# Substitutions in a minibinder against a PemK/MazF family toxin

The starting design is a helical minibinder of 83 residues that rests its third and fourth helices against the target, a PemK/MazF family toxin from a type II toxin-antitoxin system.

Target sequence: MYEAQQGDLIWLNFTPSFGREMRGKHPALVVSSNAYNRKTNYIIVCPITSGGNDFSGYIPLHGYKIHGRVNATQIHSFDTDRMVSKEFIDRLRGEDFLLVKQILDYSLEIDF

Starting design: ESLRERYERNLRELMEKFPGARDEIREVFDVLEREDLSLEEVGRRQDELFKKVKHRYTPDEMIQLYQDVHELLILWRRVKAAQ

Predicted complex (target, then binder):
């Protein structure tokens, strides 16, 4: 059985959603740790989009089976039941994942 | 132009683009040239150095700095692999 791993590029069903939240099938990057994914029924992901505004927090994907930009400033925690397939499509290289992690960490910097 | 020459040119250009972080950018790559660091250690060293300069730049500029450093890191990895 497929267990999501950190760095996996997968398809997720974002529906049901409310308001301005994303809807439908979209690719996403798994950012949660392998230990978290194994211990819970949840994954933490960043969505991947093909469009949108110029935004420095969007990281282009080059040389992967999924095309688009990772939104490294937006996270979702989802039940694994939202996974559309039982296998990953591609996996992020370590260097690309480091950049995503750095931007996430910058967004979560302690102000107090 | 060799890979090393392109790396050195891009490093100079990056320091010129972010003059308020020139020394910090230089140090990141000096460390990478001397040491075999894990990606986690590379990230920590970058974060520690860039804390010193973040007050000089907007959040968007700091994110762009991280992105530009990432591109140069990839180029350095190609230089190292070709040796």
């Amino acid at each position: 059985m497929y267990e999501a791993q950190q760095g996996d590029l997968i398809w997720l069903n974002f529906t049901p959603s409310f308001g301005r939240e994303m809807r439908g099938k979209h690719p996403a990057l798994v950012v949660s740790s392998n230990a978290y994914n194994r211990k819970t029924n949840y994954i933490i992901v960043c969505p991947i989009t093909s469009g949108g505004n110029d935004f420095s927090g969007y990281i282009p994907l080059h040389g992967y089976k999924i095309h688009g930009r990772v939104n490294a400033t937006q996270i979702h925690s989802f039940d694994t039941d939202r996974m559309v397939s039982k296998e990953f499509i591609d996996r992020l290289r370590g260097e690309d994942f480091l950049l995503v992690k750095q931007i996430l960490d910058y967004s979560l910097e302690i102000d107090f | 132009e060799s890979l090393r020459e392109r790396y050195e040119r891009n490093l100079r250009e990056l320091m010129e683009k972010f003059p308020g972080a020139r020394d910090e950018i230089r140090e990141v790559f000096d460390v990478l040239e001397r040491e075999d660091l894990s990606l986690e250690e590379v990230g920590r060293r970058q974060d520690e150095l860039f804390k010193k300069v973040k007050h000089r730049y907007t959040p968007d500029e700091m994110i762009q700095l991280y992105q530009d450093v990432h591109e140069l890191l990839i180029l350095w990895r190609r230089v190292k692999a070709a040796q």

Binder helix 3 runs from Leu39, against target Gly94 and Glu95, to Lys54, paired with target Glu109. Helix 4 follows the same target helix and also reaches the target's Ser56 loop. All structures and effects on binding here come from prediction, not laboratory tests. Each design is made from the best so far, called the reference, and residues belong to the binder unless marked as the target's.

## p.Gln46Met + p.Met62Tyr + p.His70Asn

Gln46 hydrogen-bonds to target Gln102, Met62 lies against target Tyr106, and His70 contacts target Glu95, Asp96 and Leu99. For this variant, the interface is predicted to bind far worse. No reliable placement emerges, so the responsible substitution is unknown.

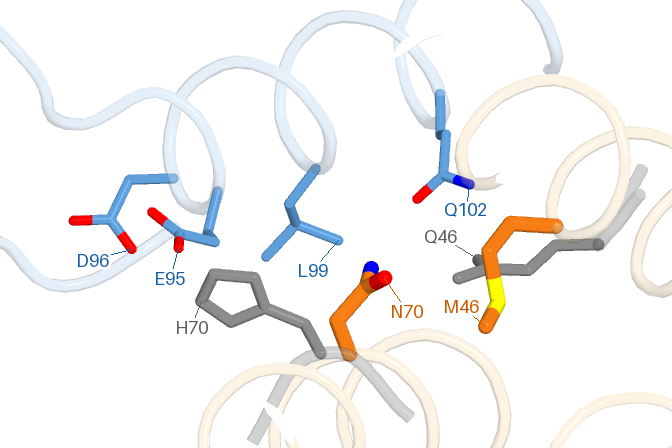
p.His70Asn and p.Gln46Met are overlaid on the earlier pose near target Glu95, Asp96, Leu99 and Gln102, with old side chains gray, new ones orange and target residues blue. Dashes in these pictures mark polar contacts in a single prediction; the text goes by what most predictions agree on, which may be fewer bonds.

## p.Leu39Met + p.Asp47Leu + p.His70Gly

Leu39 touches target Gly94 and Glu95, Asp47 sits near the like-charged target Asp105, and His70 hydrogen-bonds to target Glu95 and Asp96. This binder is modelled to bind far more weakly than the reference. Its pose is uncertain, though glycine plausibly both empties a contact site and loosens helix 4.

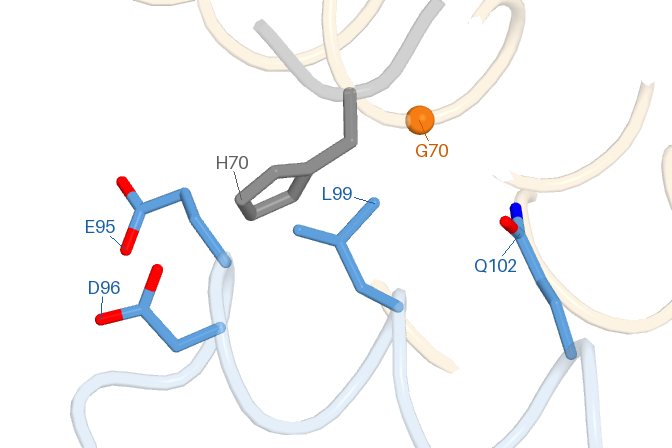
p.His70Gly is shown with target Glu95, Asp96, Leu99 and Gln102.

## p.Tyr66Arg + p.Arg77Tyr

Tyr66 rests on target Gln102, and Arg77 forms a salt bridge with target Glu95. Relative to the reference, the pair greatly weakens the predicted association. There is no dependable pose to inspect, but tyrosine cannot supply the charge of Arg77, which may contribute.

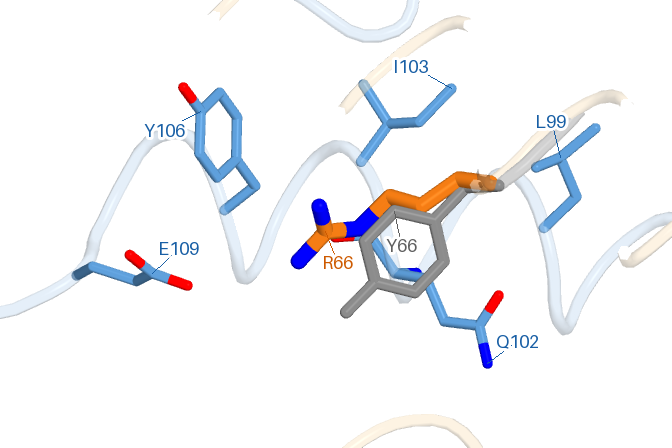
p.Tyr66Arg appears with target Leu99, Gln102, Ile103, Tyr106 and Glu109.

## p.Gln46Met + p.Tyr66Ile

Both old residues meet target Gln102, Gln46 by a hydrogen bond and Tyr66 by packing. Introducing the pair raises predicted affinity, and this design becomes the reference.

Met46 lies against target Gln102, while Ile66 reaches target Ile103 and Tyr106. The Gly43 backbone gains a hydrogen bond to target Gln102, although those from Gln67 to target Tyr58 and His70 to target Asp96 disappear. A closer nonpolar fit probably outweighs these losses.

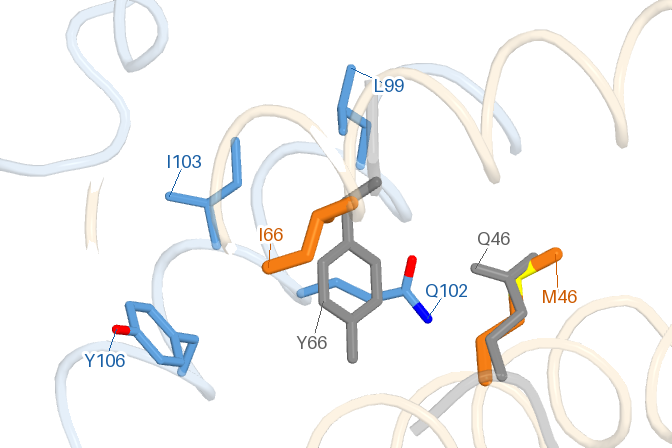
p.Tyr66Ile and p.Gln46Met are shown with target Leu99, Gln102, Ile103 and Tyr106.

## p.Asp47Val + p.Gln67Lys + p.His70Arg

Asp47 hydrogen-bonds to target Gln102, while Gln67 and His70 bond to the target backbone at Ser56 and Glu95, respectively. The expectation from modelling is that binding weakens greatly. Val47 makes little contact, yet Lys67 adds a backbone bond at target Tyr58 and Arg70 a salt bridge to target Asp96. The contacts do not explain so large a loss.

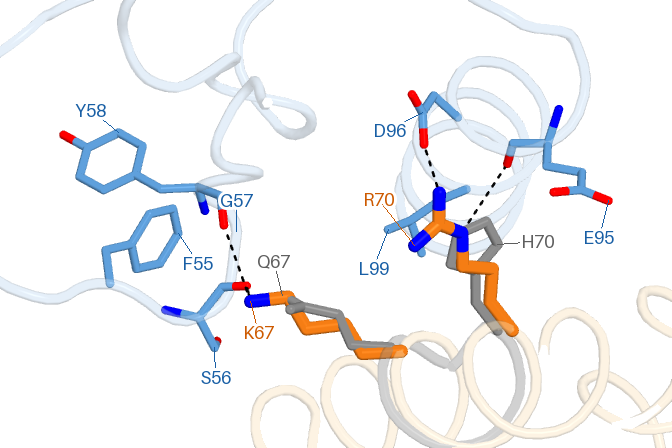
p.His70Arg and p.Gln67Lys appear with target Phe55 to Tyr58, Glu95, Asp96 and Leu99.

## p.Val28Phe + p.Arg77Ser

Val28 has no stable target contact, whereas Arg77 pairs with target Glu95. For this variant, the modelled interface binds worse. Neither new residue engages the target, making the missing salt bridge the likelier cause.

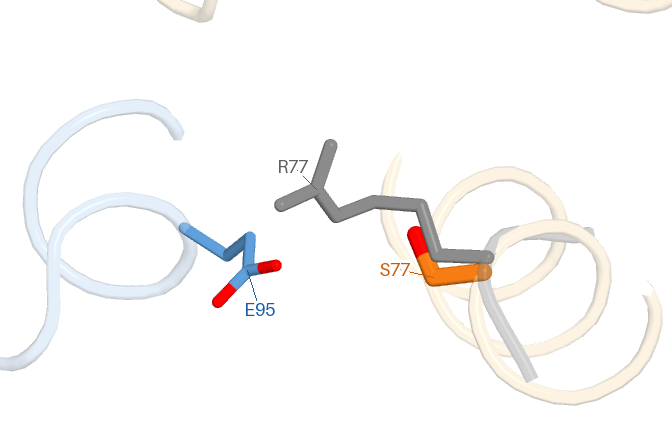
p.Arg77Ser is shown with target Glu95.

## p.Met46Leu + p.Gln64Glu

Met46 leans on target Gln102, and Gln64 only grazes target Ser56. This binder is computed to bind about as strongly as the reference, which stays in place. Leu46 keeps the same contact and Glu64 makes no lasting one, suggesting that either nonpolar side chain serves at 46.

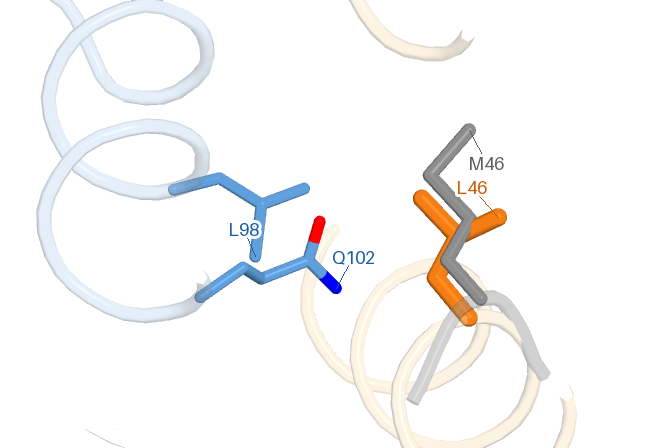
p.Met46Leu appears with target Leu98 and Gln102.

## p.Lys54Thr + p.Asp60Met

Lys54 forms a salt bridge with target Glu109, and Asp60 brushes target Phe55 and Ser56. Relative to the reference, the substitutions weaken the predicted association. Thr54 scarcely reaches the target, and the new packing of Met60 against target Phe55 apparently cannot replace the charge pair.

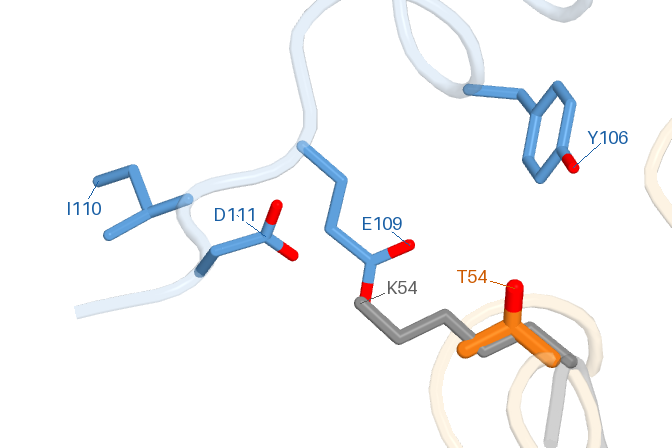
p.Lys54Thr is shown with target Tyr106, Glu109, Ile110 and Asp111.

## p.Gly43Tyr + p.Met62Tyr

Gly43 bonds through its backbone to target Gln102, and Met62 touches target Tyr106. Introducing both tyrosines sharply lowers predicted affinity. Tyr43 hydrogen-bonds to target Lys101 and Asp105, and Tyr62 still meets target Tyr106, but Ile66 loses target Ile103 and Tyr106. The added bulk may prop the helices apart.

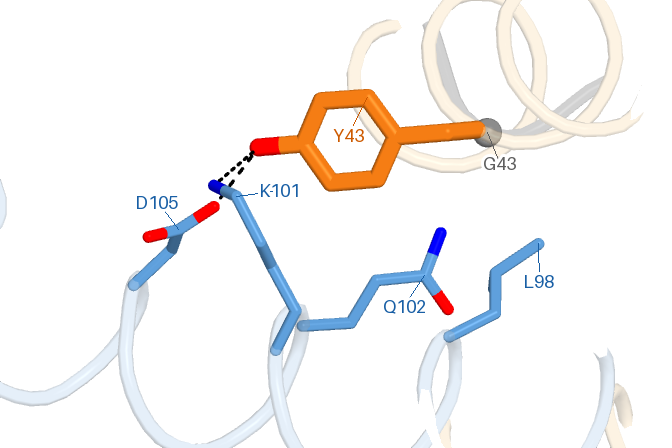
p.Gly43Tyr appears with target Leu98, Lys101, Gln102 and Asp105.

## p.Val31Ala + p.Ile74Lys

Val31 makes no consistent target contact, and Ile74 only skims target Glu95. The prediction is that this pair strengthens binding, and both substitutions carry forward. Lys74 forms a salt bridge with target Asp96, while Ala31 stays off the interface. Ile63 also gains target Ile103, and Ile66 target Gln102. A positive charge beside this acidic patch is the likely benefit, though it is not tested alone.

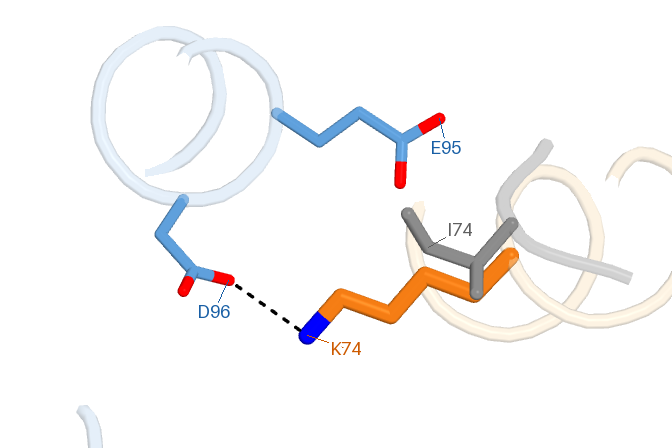
p.Ile74Lys is shown with target Glu95 and Asp96.

## p.Met46Lys + p.Lys54Glu + p.Arg77Ala

Met46 now lightly touches target Leu98 and Gln102, while Lys54 and Arg77 pair with target Glu109 and Glu95. For this variant, the interface is computed to bind far worse. No trustworthy pose results. Removing both positive partners, and placing an acid near target Glu109, probably spoils the charge match.

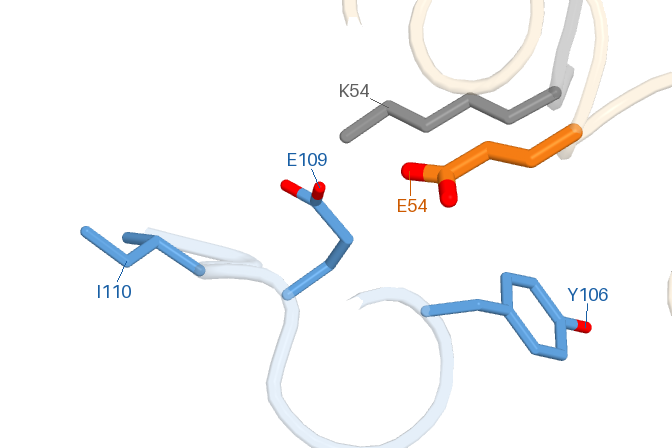
p.Lys54Glu appears with target Tyr106, Glu109 and Ile110.

## p.Arg4Glu + p.Arg6Glu

Both arginines lie in helix 1, without persistent target contacts. This binder is expected to bind about as strongly as the reference, which is retained. The glutamates also stay clear of the target, so charge here seems to matter little.

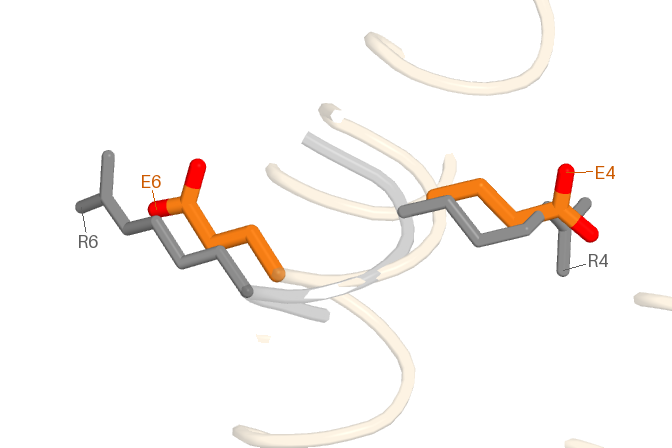
p.Arg4Glu and p.Arg6Glu are shown, with no target residue near enough to draw.

## p.Leu39Lys + p.Ile63Tyr

Leu39 covers target Gly94, Glu95 and Leu98, and Ile63 meets target Ser56, Ile103 and Tyr106. Relative to the reference, the pair weakens the modelled association. Tyr63 adds target Phe55, Gly57 and Thr73, but Lys39 has no steady partner. Losing the leucine's packing may mask a useful ring at 63.

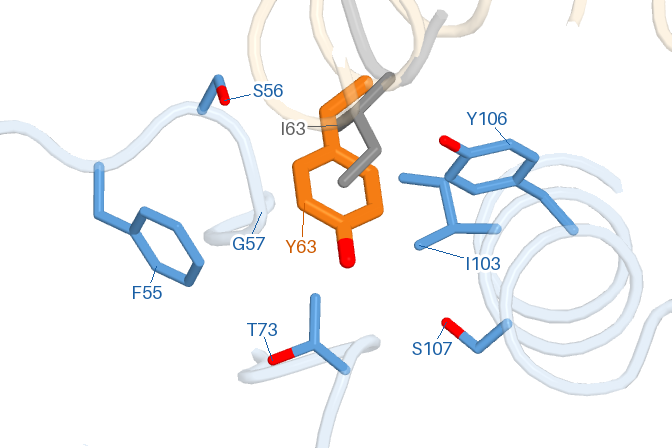
p.Ile63Tyr appears with target Phe55 to Gly57, Thr73, Ile103, Tyr106 and Ser107.

## p.Leu39Asp + p.His70Tyr + p.Arg77Val

Leu39 and Arg77 both contact target Glu95, while His70 now rests on target Leu98 and Leu99 and hydrogen-bonds to target Gln102. Introducing these substitutions greatly lowers computed affinity. Asp39 just grazes target Leu98, Tyr70 packs without the hydrogen bond, and Val77 loses the salt bridge. The losses probably add up.

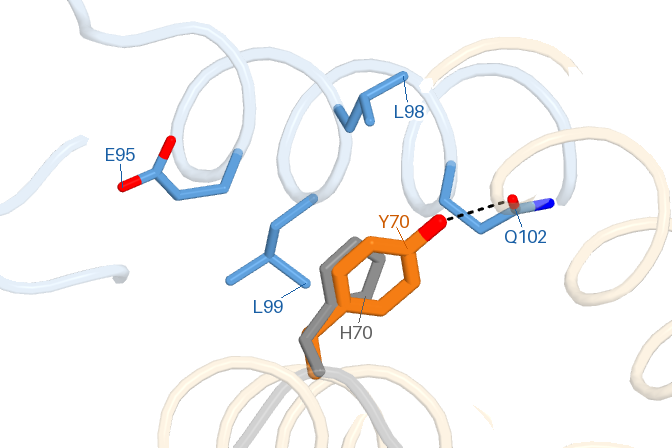
p.His70Tyr is shown with target Glu95, Leu98, Leu99 and Gln102.

## p.Asp47Ser + p.His70Lys

Asp47 and His70 both hydrogen-bond to target Gln102. The expectation is that these substitutions weaken binding severely. Ser47 preserves its bond, whereas Lys70 keeps only the packing against target Leu99. This suggests that a flexible amine poorly replaces a compact ring able to pack and bond at once.

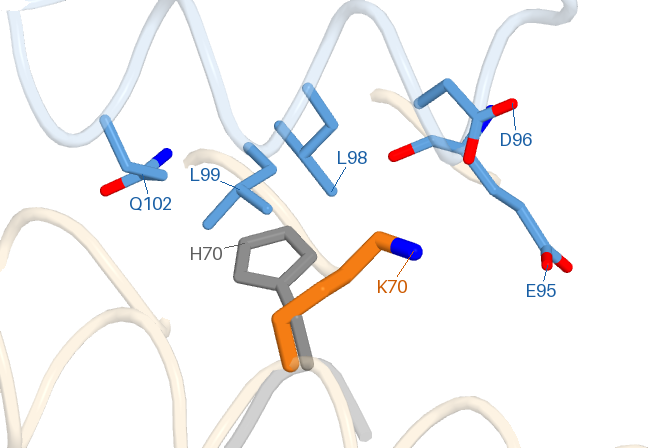
p.His70Lys appears with target Glu95, Asp96, Leu98, Leu99 and Gln102.

## p.Ile63Trp + p.Leu72Ala + p.Leu73Tyr

Ile63 touches target Ser56, Ile103 and Tyr106, while neither leucine has a regular target contact. For this variant, the interface is predicted to bind better, and it becomes the reference.

Trp63 spreads across target Phe55, Ser56, Gly57, Thr73 and Tyr106. Asp60 gains a hydrogen bond to target Ser56, and Gln67 one to the backbone of target Tyr58. Ala72 stays off the target and Tyr73 only brushes target Glu95, so the broad indole spanning the target's loops and helix is the likeliest contributor.

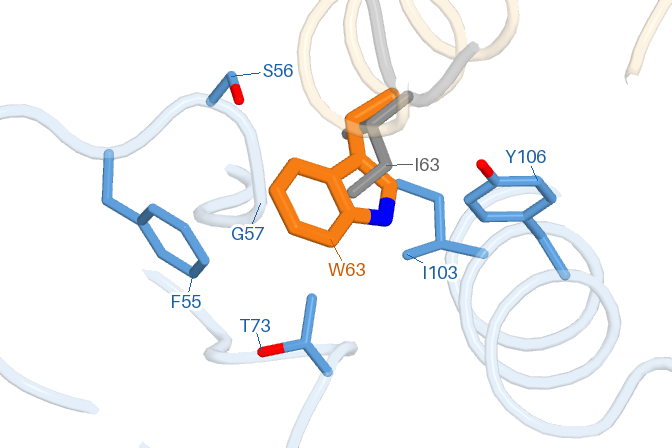
p.Ile63Trp is shown with target Phe55 to Gly57, Thr73, Ile103 and Tyr106.

## p.Met46Gln + p.Trp63Ile + p.Lys74Ile

These substitutions restore starting residues where Met46 meets target Gln102, Trp63 covers the target's Ser56 loop, and Lys74 pairs with target Asp96. This binder is modelled to bind more weakly than the reference. Gln46 hydrogen-bonds to target Gln102, but Ile63 holds only target Tyr106 and Ile74 only target Glu95. The lost loop contacts and salt bridge plausibly account for the decline.

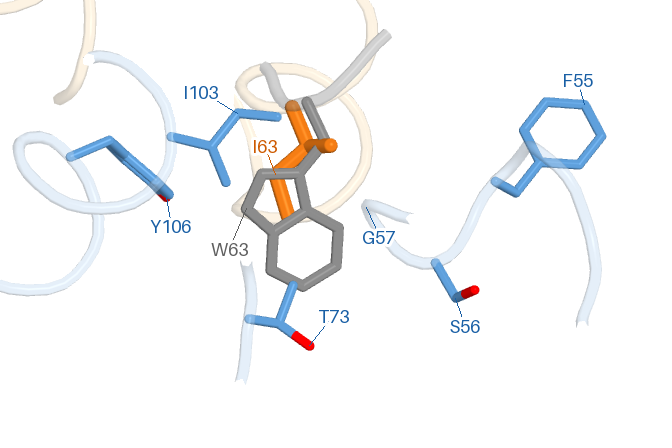
p.Trp63Ile appears with target Phe55 to Gly57, Thr73, Ile103 and Tyr106.

## The resulting design and what the target wants

The best design carries p.Val31Ala + p.Gln46Met + p.Ile63Trp + p.Tyr66Ile + p.Leu72Ala + p.Leu73Tyr + p.Ile74Lys. It is predicted to bind far better than the starting design, with a confidently modelled interface.

Final sequence: ESLRERYERNLRELMEKFPGARDEIREVFDALEREDLSLEEVGRRMDELFKKVKHRYTPDEMWQLIQDVHEAYKLWRRVKAAQ

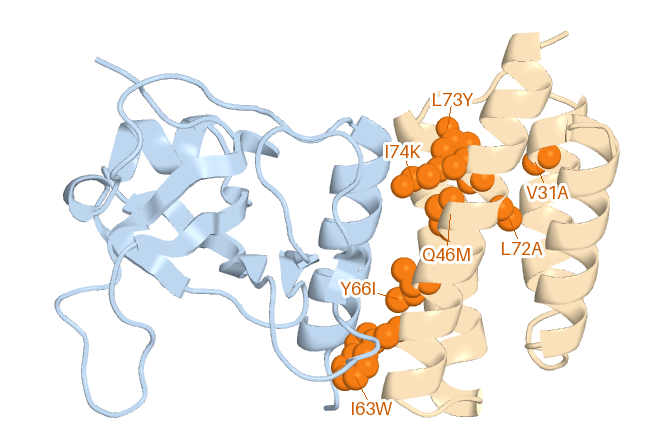
The final complex shows the target in pale blue and the binder in pale orange, with side chains that differ from the start as orange spheres.

The predictions favor nonpolar packing along the target helix, through Leu39, methionine or leucine at 46, Met62 and Ile66, with tryptophan at 63 reaching the target loops. Gly43, Asp47 and His70 hydrogen-bond to target Gln102, while Asp60 and Gln67 hold the target's Ser56 region. Positive side chains are favored at both ends: Lys54 for target Glu109, Lys74 for target Asp96 and Arg77 for target Glu95.

They disfavor removing those positive charges, placing a charge at 39, adding tyrosines at 43 and 62 together, and replacing His70, since every design without it is predicted to bind far worse. Because substitutions come in groups, each single-position preference remains an inference.